The target is a glutaredoxin-like domain (DUF836): MIRLRLYTTLGCHLCERQESLLALLLQSDYNLEKIEISDDEALIERYGVRIPVLADEAGEELDRGFEPPRLAAWLAERHWLDEAAWQRLNAGESEPREEERKPSGPRPAGRRYLL

The starting antibody Fv, numbered sequentially along each chain (H: marks heavy, L: light, and target residues have no prefix): VH: QVQLVQSGAEVKKPGASVKVSCKASGYNILFYYTEWVRQAPRQGLEWMGEIYPLNGSTRLNQKFKDRVTMTRDTSTSTVYMELSSLRSEDTAVYYCARQDYTDGLDYWGQGTLVTVSS VL: DIVMTQTPLSLSVTPGQPASISCRSSQSLLFGGSFYLLYWYLHKPGQPPQLLIYEASNRASGVPDRFSGSGSGTDFTLKISRVEAEDVGVYYCMQSLQGRYTFGGGTKVEIK

Here is the predicted structure of the unmutated complex.
Amino acid sequence: MIRLRLYTTLGCHLCERQESLLALLLQSDYNLEKIEISDDEALIERYGVRIPVLADEAGEELDRGFEPPRLAAWLAERHWLDEAAWQRLNAGESEPREEERKPSGPRPAGRRYLL
Amino acid sequence: QVQLVQSGAEVKKPGASVKVSCKASGYNILFYYTEWVRQAPRQGLEWMGEIYPLNGSTRLNQKFKDRVTMTRDTSTSTVYMELSSLRSEDTAVYYCARQDYTDGLDYWGQGTLVTVSS
Amino acid sequence: DIVMTQTPLSLSVTPGQPASISCRSSQSLLFGGSFYLLYWYLHKPGQPPQLLIYEASNRASGVPDRFSGSGSGTDFTLKISRVEAEDVGVYYCMQSLQGRYTFGGGTKVEIK
């Protein structure tokens, strides 16, 4: 199970772009925890000028993950990148064929078949 | 080198529909939202909505949401805005624009004049 | 909707003199505790609108340094330190809070 945190705030277009890219480019099911920063002074201080910020379980952070090449590289380093999807996106193609389609969006934590 | 080229001027009757095209070059449209903005005669700029060509999702100004449809054809790097049930107050210049990574509209099409008259 | 109010409606400026345009929003444009989602555009005759300022105070690429934006909360200002003939047109402020865009009514700048 790929587990990710996204530091974000409501109404963030860049955050929406990054979520859409994650749904397209991740090779397998994932859990995405979205963390609203606007209600927490410590989070605003750390992330306010940086949002969206993506983090893995080890706490490694990605800034500007709404830029598709940066996100693709970060996912590739972790062996999480759907290479076929990335090649189609980078060539200007919108959606994969049905047989290449992966599950979209985050999955609830604790799903037993996602190890 | 980024460029947005729109379809030509149109004259329509009340109750008809119009579909304006916006062809992008010099960038990958799947990486950016495309916005639609209009300007009626002697009026200011009015945002109509946006499309994300990657997945076709839209966000529309509530004023238009029952009459406006936004689509894309990624194979031709083109987005479309269709406005139905036209009224005389829909006479305007219609612009497409690219949303940059700051929410700013950094590149604009040349505009498409739509005239609605009986 | 967030209402954007611009003043003045028009300016007539002697070349080389400064100009100042005010934009006021019906609610704070602060986003994520860090940014003001306020933008300035110039709409020159016969051209599409051009982005001048993003996030209240940052000049867009290629915009001369005689243009500056400032402000916070609900009150924002565009200044032109020395107006040139090429600066003629209608200036618009815009906000992008809540994923929706609204524009001010515009300020026409002319050379006298």
């Amino acid at each position: 199970m790929i587990r990710l945190r996204l530091y974000t705030t409501l109404g963030c277009h860049l955050c929406e772009r990054q979520e859409s890219l994650l749904a397209l480019l991740l090779q397998s099911d994932y859990n995405l925890e979205k963390i609203e920063i606007s209600d927490d002074e410590a989070l605003i201080e750390r992330y306010g000028v940086r949002i969206p910020v993506l983090a893995d379980e080890a706490g490694e952070e990605l800034d500007r993950g709404f830029e598709p090449p940066r996100l693709a590289a970060w996912l590739a380093e972790r062996h999480w990148l759907d290479e076929a999807a990335w090649q189609r996106l980078n060539a200007g193609e919108s959606e994969p064929r049905e047989e290449e389609r992966k599950p979209s969006g985050p999955r609830p934590a604790g799903r037993r078949y996602l190890l | 080198q980024v460029q947005l080229v729109q379809s030509g001027a149109e004259v329509k009757k009340p109750g008809a529909s119009v579909k304006v095209s916006c062809k992008a070059s010099g960038y990958n449209i799947l990486f950016y939202y495309t916005e639609w903005v209009r300007q009626a005669p002697r009026q200011g700029l009015e945002w109509m909505g946006e499309i994300y060509p990657l997945n076709g999702s839209t966000r529309l100004n509530q004023k238009f949401k029952d009459r406006v449809t936004m689509t894309r054809d990624t194979s031709t790097s083109t987005v479309y805005m269709e406005l139905s049930s036209l009224r005389s107050e829909d006479t305007a210049v219609y612009y497409c624009a690219r949303q940059d990574y700051t929410d700013g509209l950094d590149y604009w099409g040349q505009g498409t004049l739509v005239t609605v008259s009986s | 909707d967030i209402v954007m109010t611009q003043t003045p409606l028009s300016l007539s400026v002697t070349p080389g003199q400064p100009a100042s345009i005010s934009c006021r929003s019906s609610q704070s444009l602060l986003f994520g505790g860090s940014f003001y989602l306020l933008y300035w555009y110039l709409h020159k005759p016969g051209q599409p609108p051009q982005l001048l300022i993003y996030e209240a105070s940052n000049r867009a690429s290629g915009v001369p340094d005689r243009f500056s934006g400032s402000g916070s909360g609900t009150d924002f200002t565009l200044k032109i330190s020395r107006v040139e003939a090429e600066d003629v047109g209608v200036y618009y402020c815009m906000q992008s809070l809540q994923g929706r865009y609204t524009f001010g009514g515009g300020t026409k700048v002319e050379i006298k």

Every structure and outcome here is a computed prediction, untested by experiment.

Round 1. Is this binder improved by H:Y33A, in CDR-H1?

Prediction: It appears so. The tyrosine lies against H13 and R17 and hydrogen-bonds to E16, whereas alanine only grazes R17. H:E50 and H:Q99 lose their hydrogen bonds to H13, but H:E50 gains a salt bridge with R17 and H:F31 reaches P69 and W86, which may compensate. This variant becomes the template, the design on which further mutations are made.

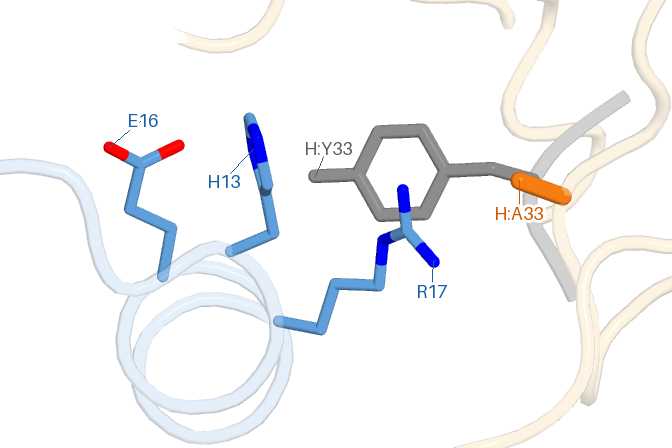
H:Y33A beside H13, E16 and R17, with the old side chain gray, the new one orange and target residues blue. These views use one predicted model apiece and draw its polar contacts as dashes; the text follows the consensus of the predictions, so the two can differ.

Round 2. Is the H:L30H variant, in CDR-H1, worse at binding than the template?

Prediction: Yes, it is worse. Histidine keeps leucine's contacts with L89 and G92 and adds a hydrogen bond to the E93 backbone, so the contacts do not explain the decline. Possibly a polar ring suits the nonpolar L89 less well. Leucine stays.

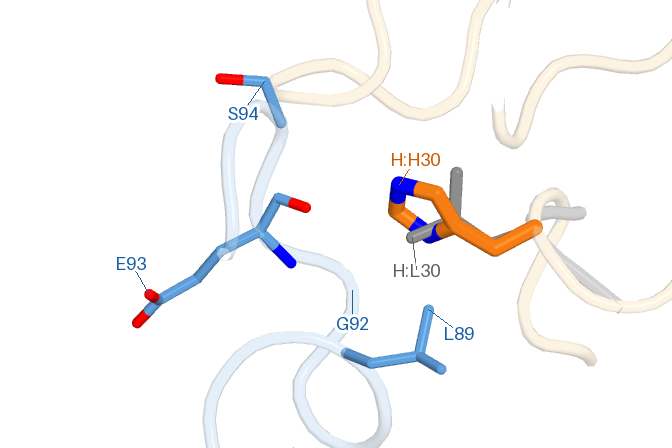
H:L30H with L89, G92, E93 and S94.

Round 3. How does H:Y101V, in CDR-H3, alter recognition of the target?

Prediction: Recognition worsens greatly. The tyrosine rests against F66 and E67, and with valine the binder cannot be placed reliably. A short, branched side chain probably cannot cover the surface that the ring does. Tyrosine is retained.

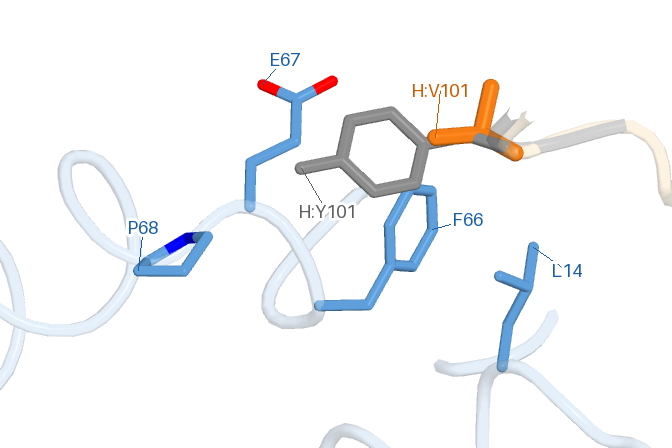
H:Y101V with L14, F66, E67 and P68.

Round 4. Is L:S34N, in CDR-L1, a gain, a loss or neutral for binding?

Prediction: Neutral. Serine touches G48 and V49 and hydrogen-bonds to the G48 backbone, while asparagine keeps only the V49 contact. That hydrogen bond seems dispensable, and the template is unchanged.

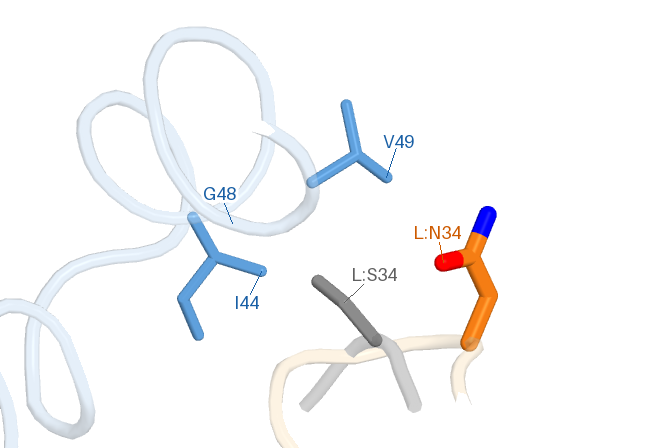
L:S34N with I44, G48 and V49.

Round 5. Is the binder improved by H:L30V?

Prediction: It appears not; modelled binding worsens sharply. Leucine contacts L89 and G92, but the valine variant has no dependable placement. Both residues are nonpolar, so leucine's length or shape probably matters too, and it stays.

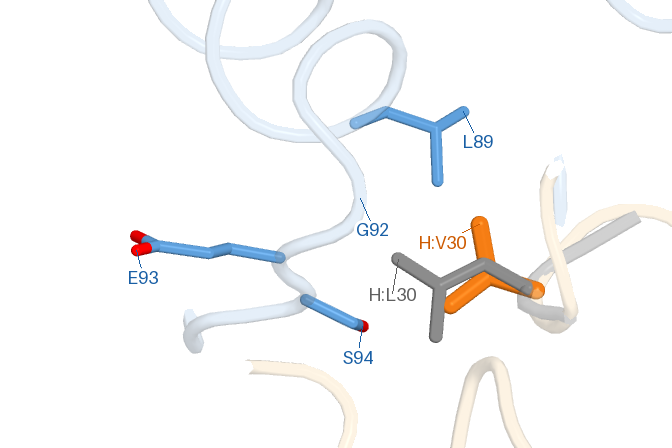
H:L30V with L89, G92, E93 and S94.

Round 6. Does H:R59E, in CDR-H2, make binding worse than in the template?

Prediction: No, it is about equivalent. Arginine's salt bridge with E16 disappears, and glutamate merely brushes R111. Tolerance of a charge reversal suggests that the bridge contributes little. The template keeps arginine.

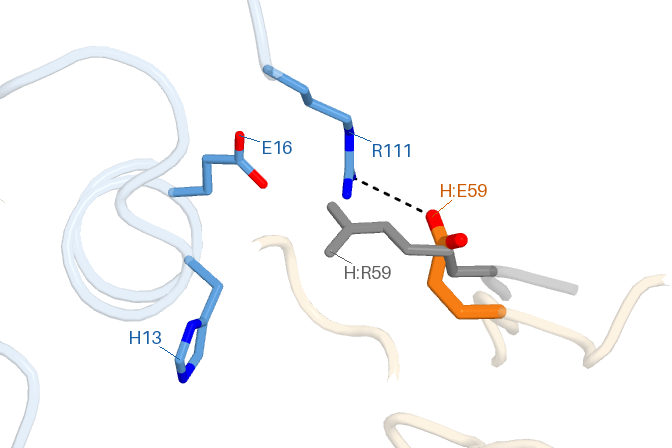
H:R59E with H13, E16 and R111.

Round 7. How does H:A33L change the way the binder recognises the target?

Prediction: Recognition becomes much worse. Alanine sits just within reach of R17, while leucine leaves the complex without a trustworthy arrangement. Size alone is an unlikely cause, since the larger tyrosine fits here in the starting design. Leucine's branched shape may be at fault, and the mutation is dropped.

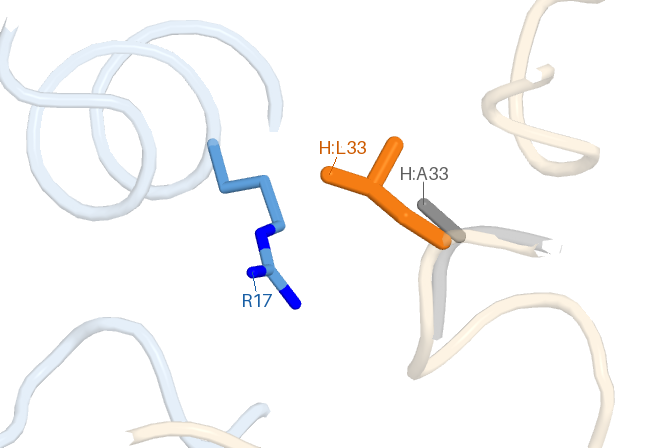
H:A33L with R17.

Round 8. Does H:F31V, in CDR-H1, count as a gain, a loss or neutral?

Prediction: Loss. Phenylalanine nestles among P68, P69, W86 and L89, whereas valine only skims L89. The binder shifts, losing the salt bridge from H:E50 to R17 and the contact of H:Y101 with E67. This nonpolar patch seems to need more surface than valine offers, so phenylalanine remains.

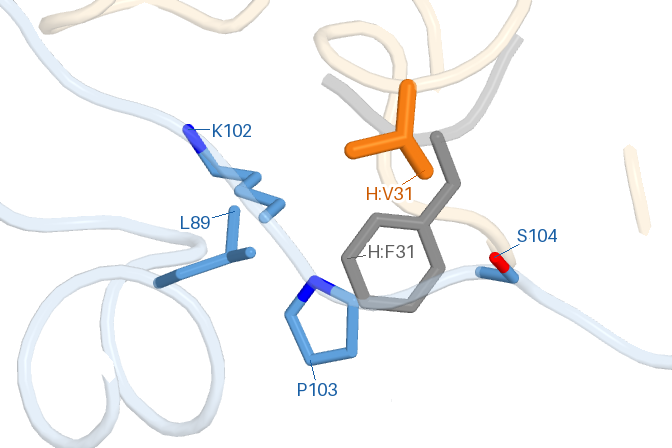
H:F31V with L89, K102, P103 and S104, the old binder laid onto the new pose.

Round 9. Does H:L30E improve the binder?

Prediction: It appears not; binding is expected to be far worse. With glutamate replacing the leucine that meets L89 and G92, no reliable complex emerges. A charge beside L89 is plausibly costly, which fits the preference for leucine over histidine. The template stands.

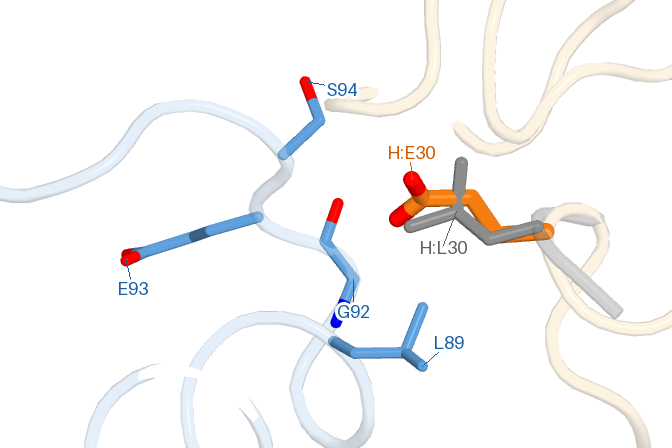
H:L30E with L89, G92, E93 and S94.

Round 10. Is the L:G32L variant, in CDR-L1, worse at binding than the template?

Prediction: No, it is better. Glycine makes only a glancing contact with I44, while leucine settles against T9, I37, S38 and I51. H:T74 loses its contact with S94, but covering the two isoleucines with a nonpolar side chain probably outweighs that. The mutation joins the template.

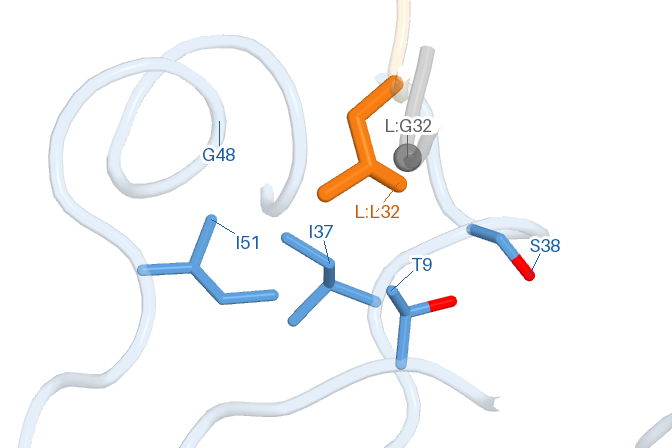
L:G32L with T9, I37, S38, G48 and I51.

Round 11. What does H:F31H do to recognition of the target?

Prediction: Recognition worsens greatly. Of phenylalanine's partners P68, P69, W86 and L89, histidine keeps only P68. The binder shifts, H:N28 loses its hydrogen bond to the N90 backbone, and H:L30 leaves G92. A smaller, polar ring apparently cannot stand in for phenylalanine, which stays.

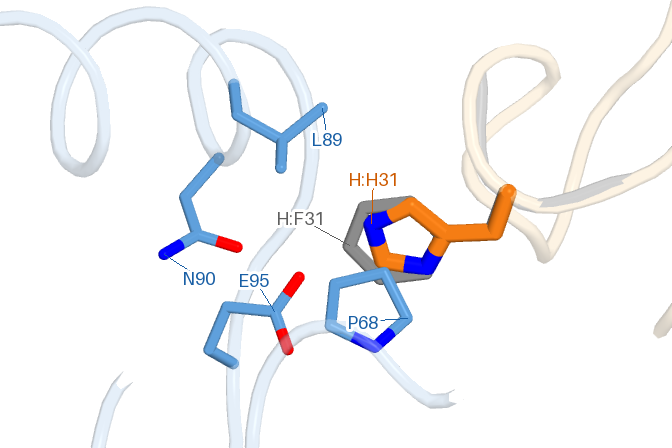
H:F31H with P68, L89, N90 and E95, the old binder laid onto the new pose.

Round 12. Is H:L54Y, in CDR-H2, a gain, a loss or neutral for binding?

Prediction: A large loss. Leucine leans on L21 in a target helix, and the tyrosine variant cannot be positioned with any certainty. A longer, rigid side chain may crowd that helix. Leucine is kept.

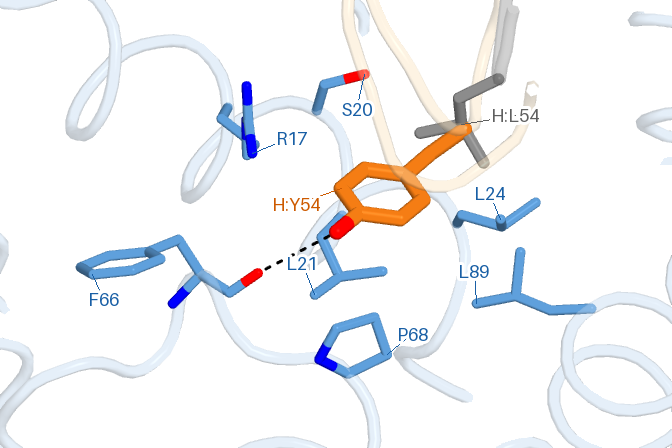
H:L54Y with R17, S20, L21, L24 and L89.

Round 13. Is the binder improved by H:R59T?

Prediction: It appears not; essentially nothing changes. Threonine gives up the E16 salt bridge and makes no lasting target contact, while H:T74 returns to S94. As with glutamate, the bridge looks optional. The mutation is not carried forward.

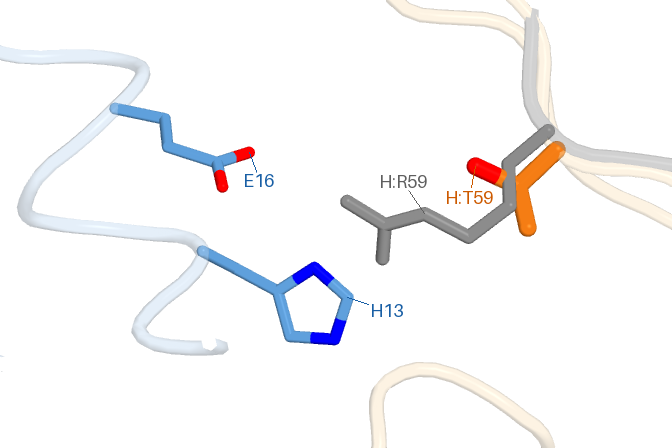
H:R59T with H13 and E16.

Round 14. Is the H:A33Y variant worse at binding than the template?

Prediction: No, it is better. Where alanine hardly reaches R17, tyrosine lies against H13 and R17 and hydrogen-bonds to E16. The binder shifts, H:E50 regains its hydrogen bond to H13, and the H:F31 backbone bonds to R17. In exchange, H:F31 leaves P69 and W86, and H:N28 loses its bond to N90.

Tyrosine returns to the template, reversing round 1. The two backgrounds differ only by L:G32L, so the preference may depend on context, but the contacts do not explain why both directions are favored.

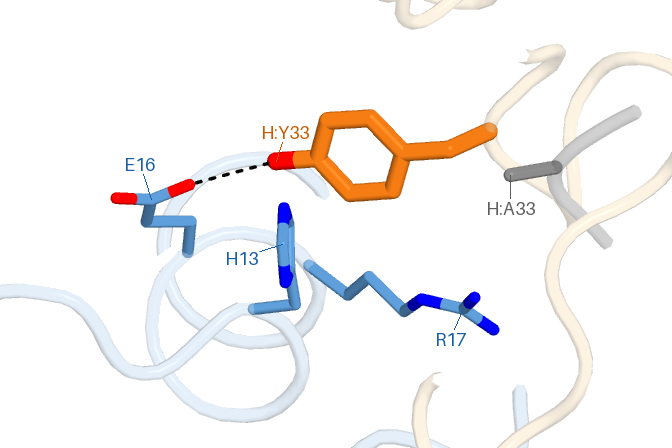
H:A33Y with H13, E16 and R17.

Round 15. How does H:D103H, in CDR-H3, alter recognition?

Prediction: Recognition is far worse. Aspartate touches and hydrogen-bonds to H13, while histidine engages E99 instead as the binder shifts. H:N28 and H:L30 lose hold of L89, and H:Y33 leaves R17. The small acidic side chain probably helps anchor the binder at H13, and it remains.

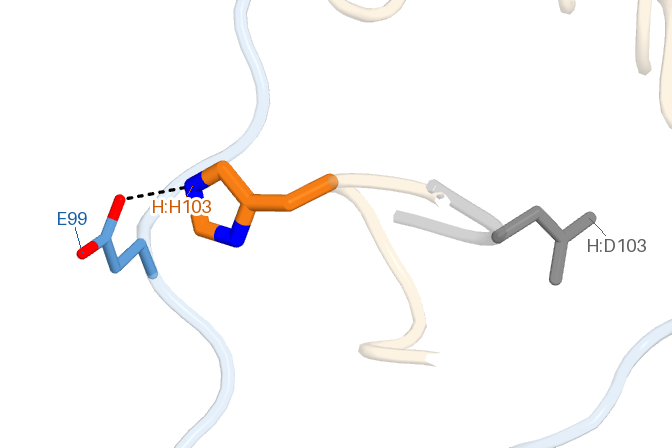
H:D103H with E99, the old binder laid onto the new pose.

Round 16. Is H:D103P best labelled a gain, a loss or neutral?

Prediction: A large loss. Proline scarcely meets H13 and cannot replace aspartate's hydrogen bond, and it may also distort the loop. Renewed contacts of H:F31 with P69 and W86 do not compensate. The template keeps aspartate.

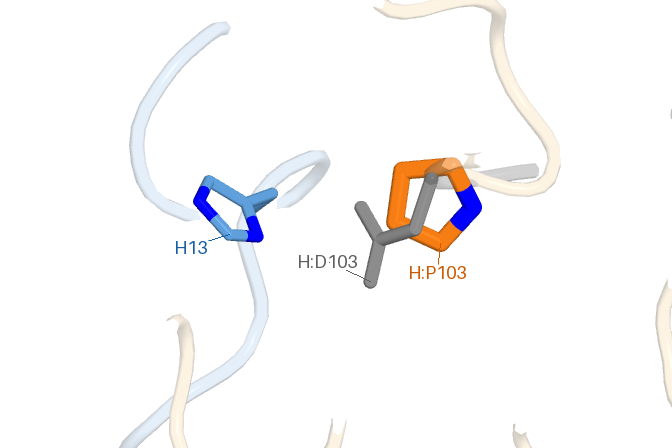
H:D103P with H13.

Round 17. Is the binder improved by H:I29F, in CDR-H1?

Prediction: It appears so. Neither residue makes sustained contact with the target, so the effect is presumably indirect. H:N28 now touches E93 and H:F31 reaches L21, although H:E50 comes close to the like-charged E16. Phenylalanine may reshape the loop from within, and it is carried forward.

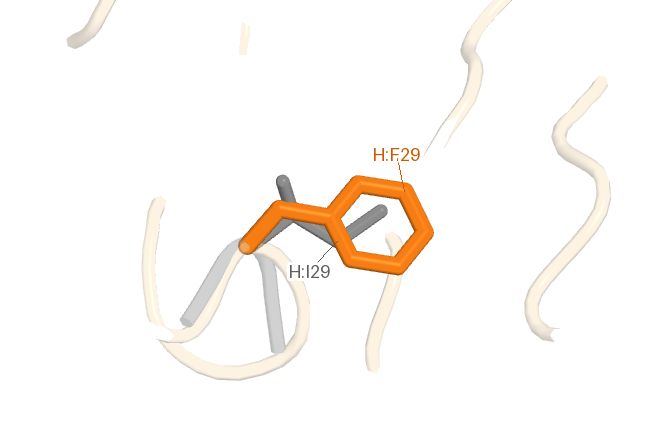
H:I29F, with no target residue close enough to be drawn.

The best design overall carries H:I29F and L:G32L and is predicted to bind far better than the start: VH: QVQLVQSGAEVKKPGASVKVSCKASGYNFLFYYTEWVRQAPRQGLEWMGEIYPLNGSTRLNQKFKDRVTMTRDTSTSTVYMELSSLRSEDTAVYYCARQDYTDGLDYWGQGTLVTVSS VL: DIVMTQTPLSLSVTPGQPASISCRSSQSLLFLGSFYLLYWYLHKPGQPPQLLIYEASNRASGVPDRFSGSGSGTDFTLKISRVEAEDVGVYYCMQSLQGRYTFGGGTKVEIK

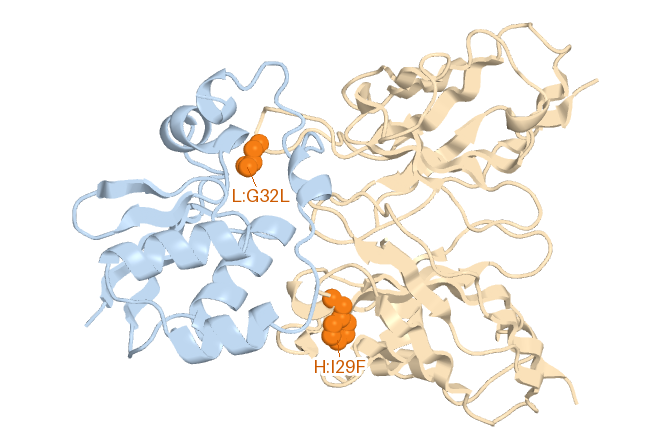
The final complex, with the target pale blue, the binder pale orange and side chains that differ from the start as orange spheres.

Against this target, the predictions favor a polar center flanked by well-fitted nonpolar side chains. At the center, H13 is hydrogen-bonded by aspartate at H:103, along with H:E50 and H:Q99. Tyrosine at H:33 spans H13, E16 and R17, though its advantage over alanine appears only once L:G32L is present.

Around that center, they favor leucine at H:30 against L89, phenylalanine at H:31 against L21, P68 and L89, and leucine at H:54 along the helix bearing L21. Tyrosine at H:101 covers F66 and E67, leucine at L:32 covers I37 and I51, and phenylalanine at H:29 seems to help indirectly. Positions H:59 and L:34 tolerate the replacements tried.

The changes predicted to harm binding, and so to avoid, are shorter or more polar residues at H:30 and H:31, valine at H:101, leucine at H:33, tyrosine at H:54, and histidine or proline at H:103.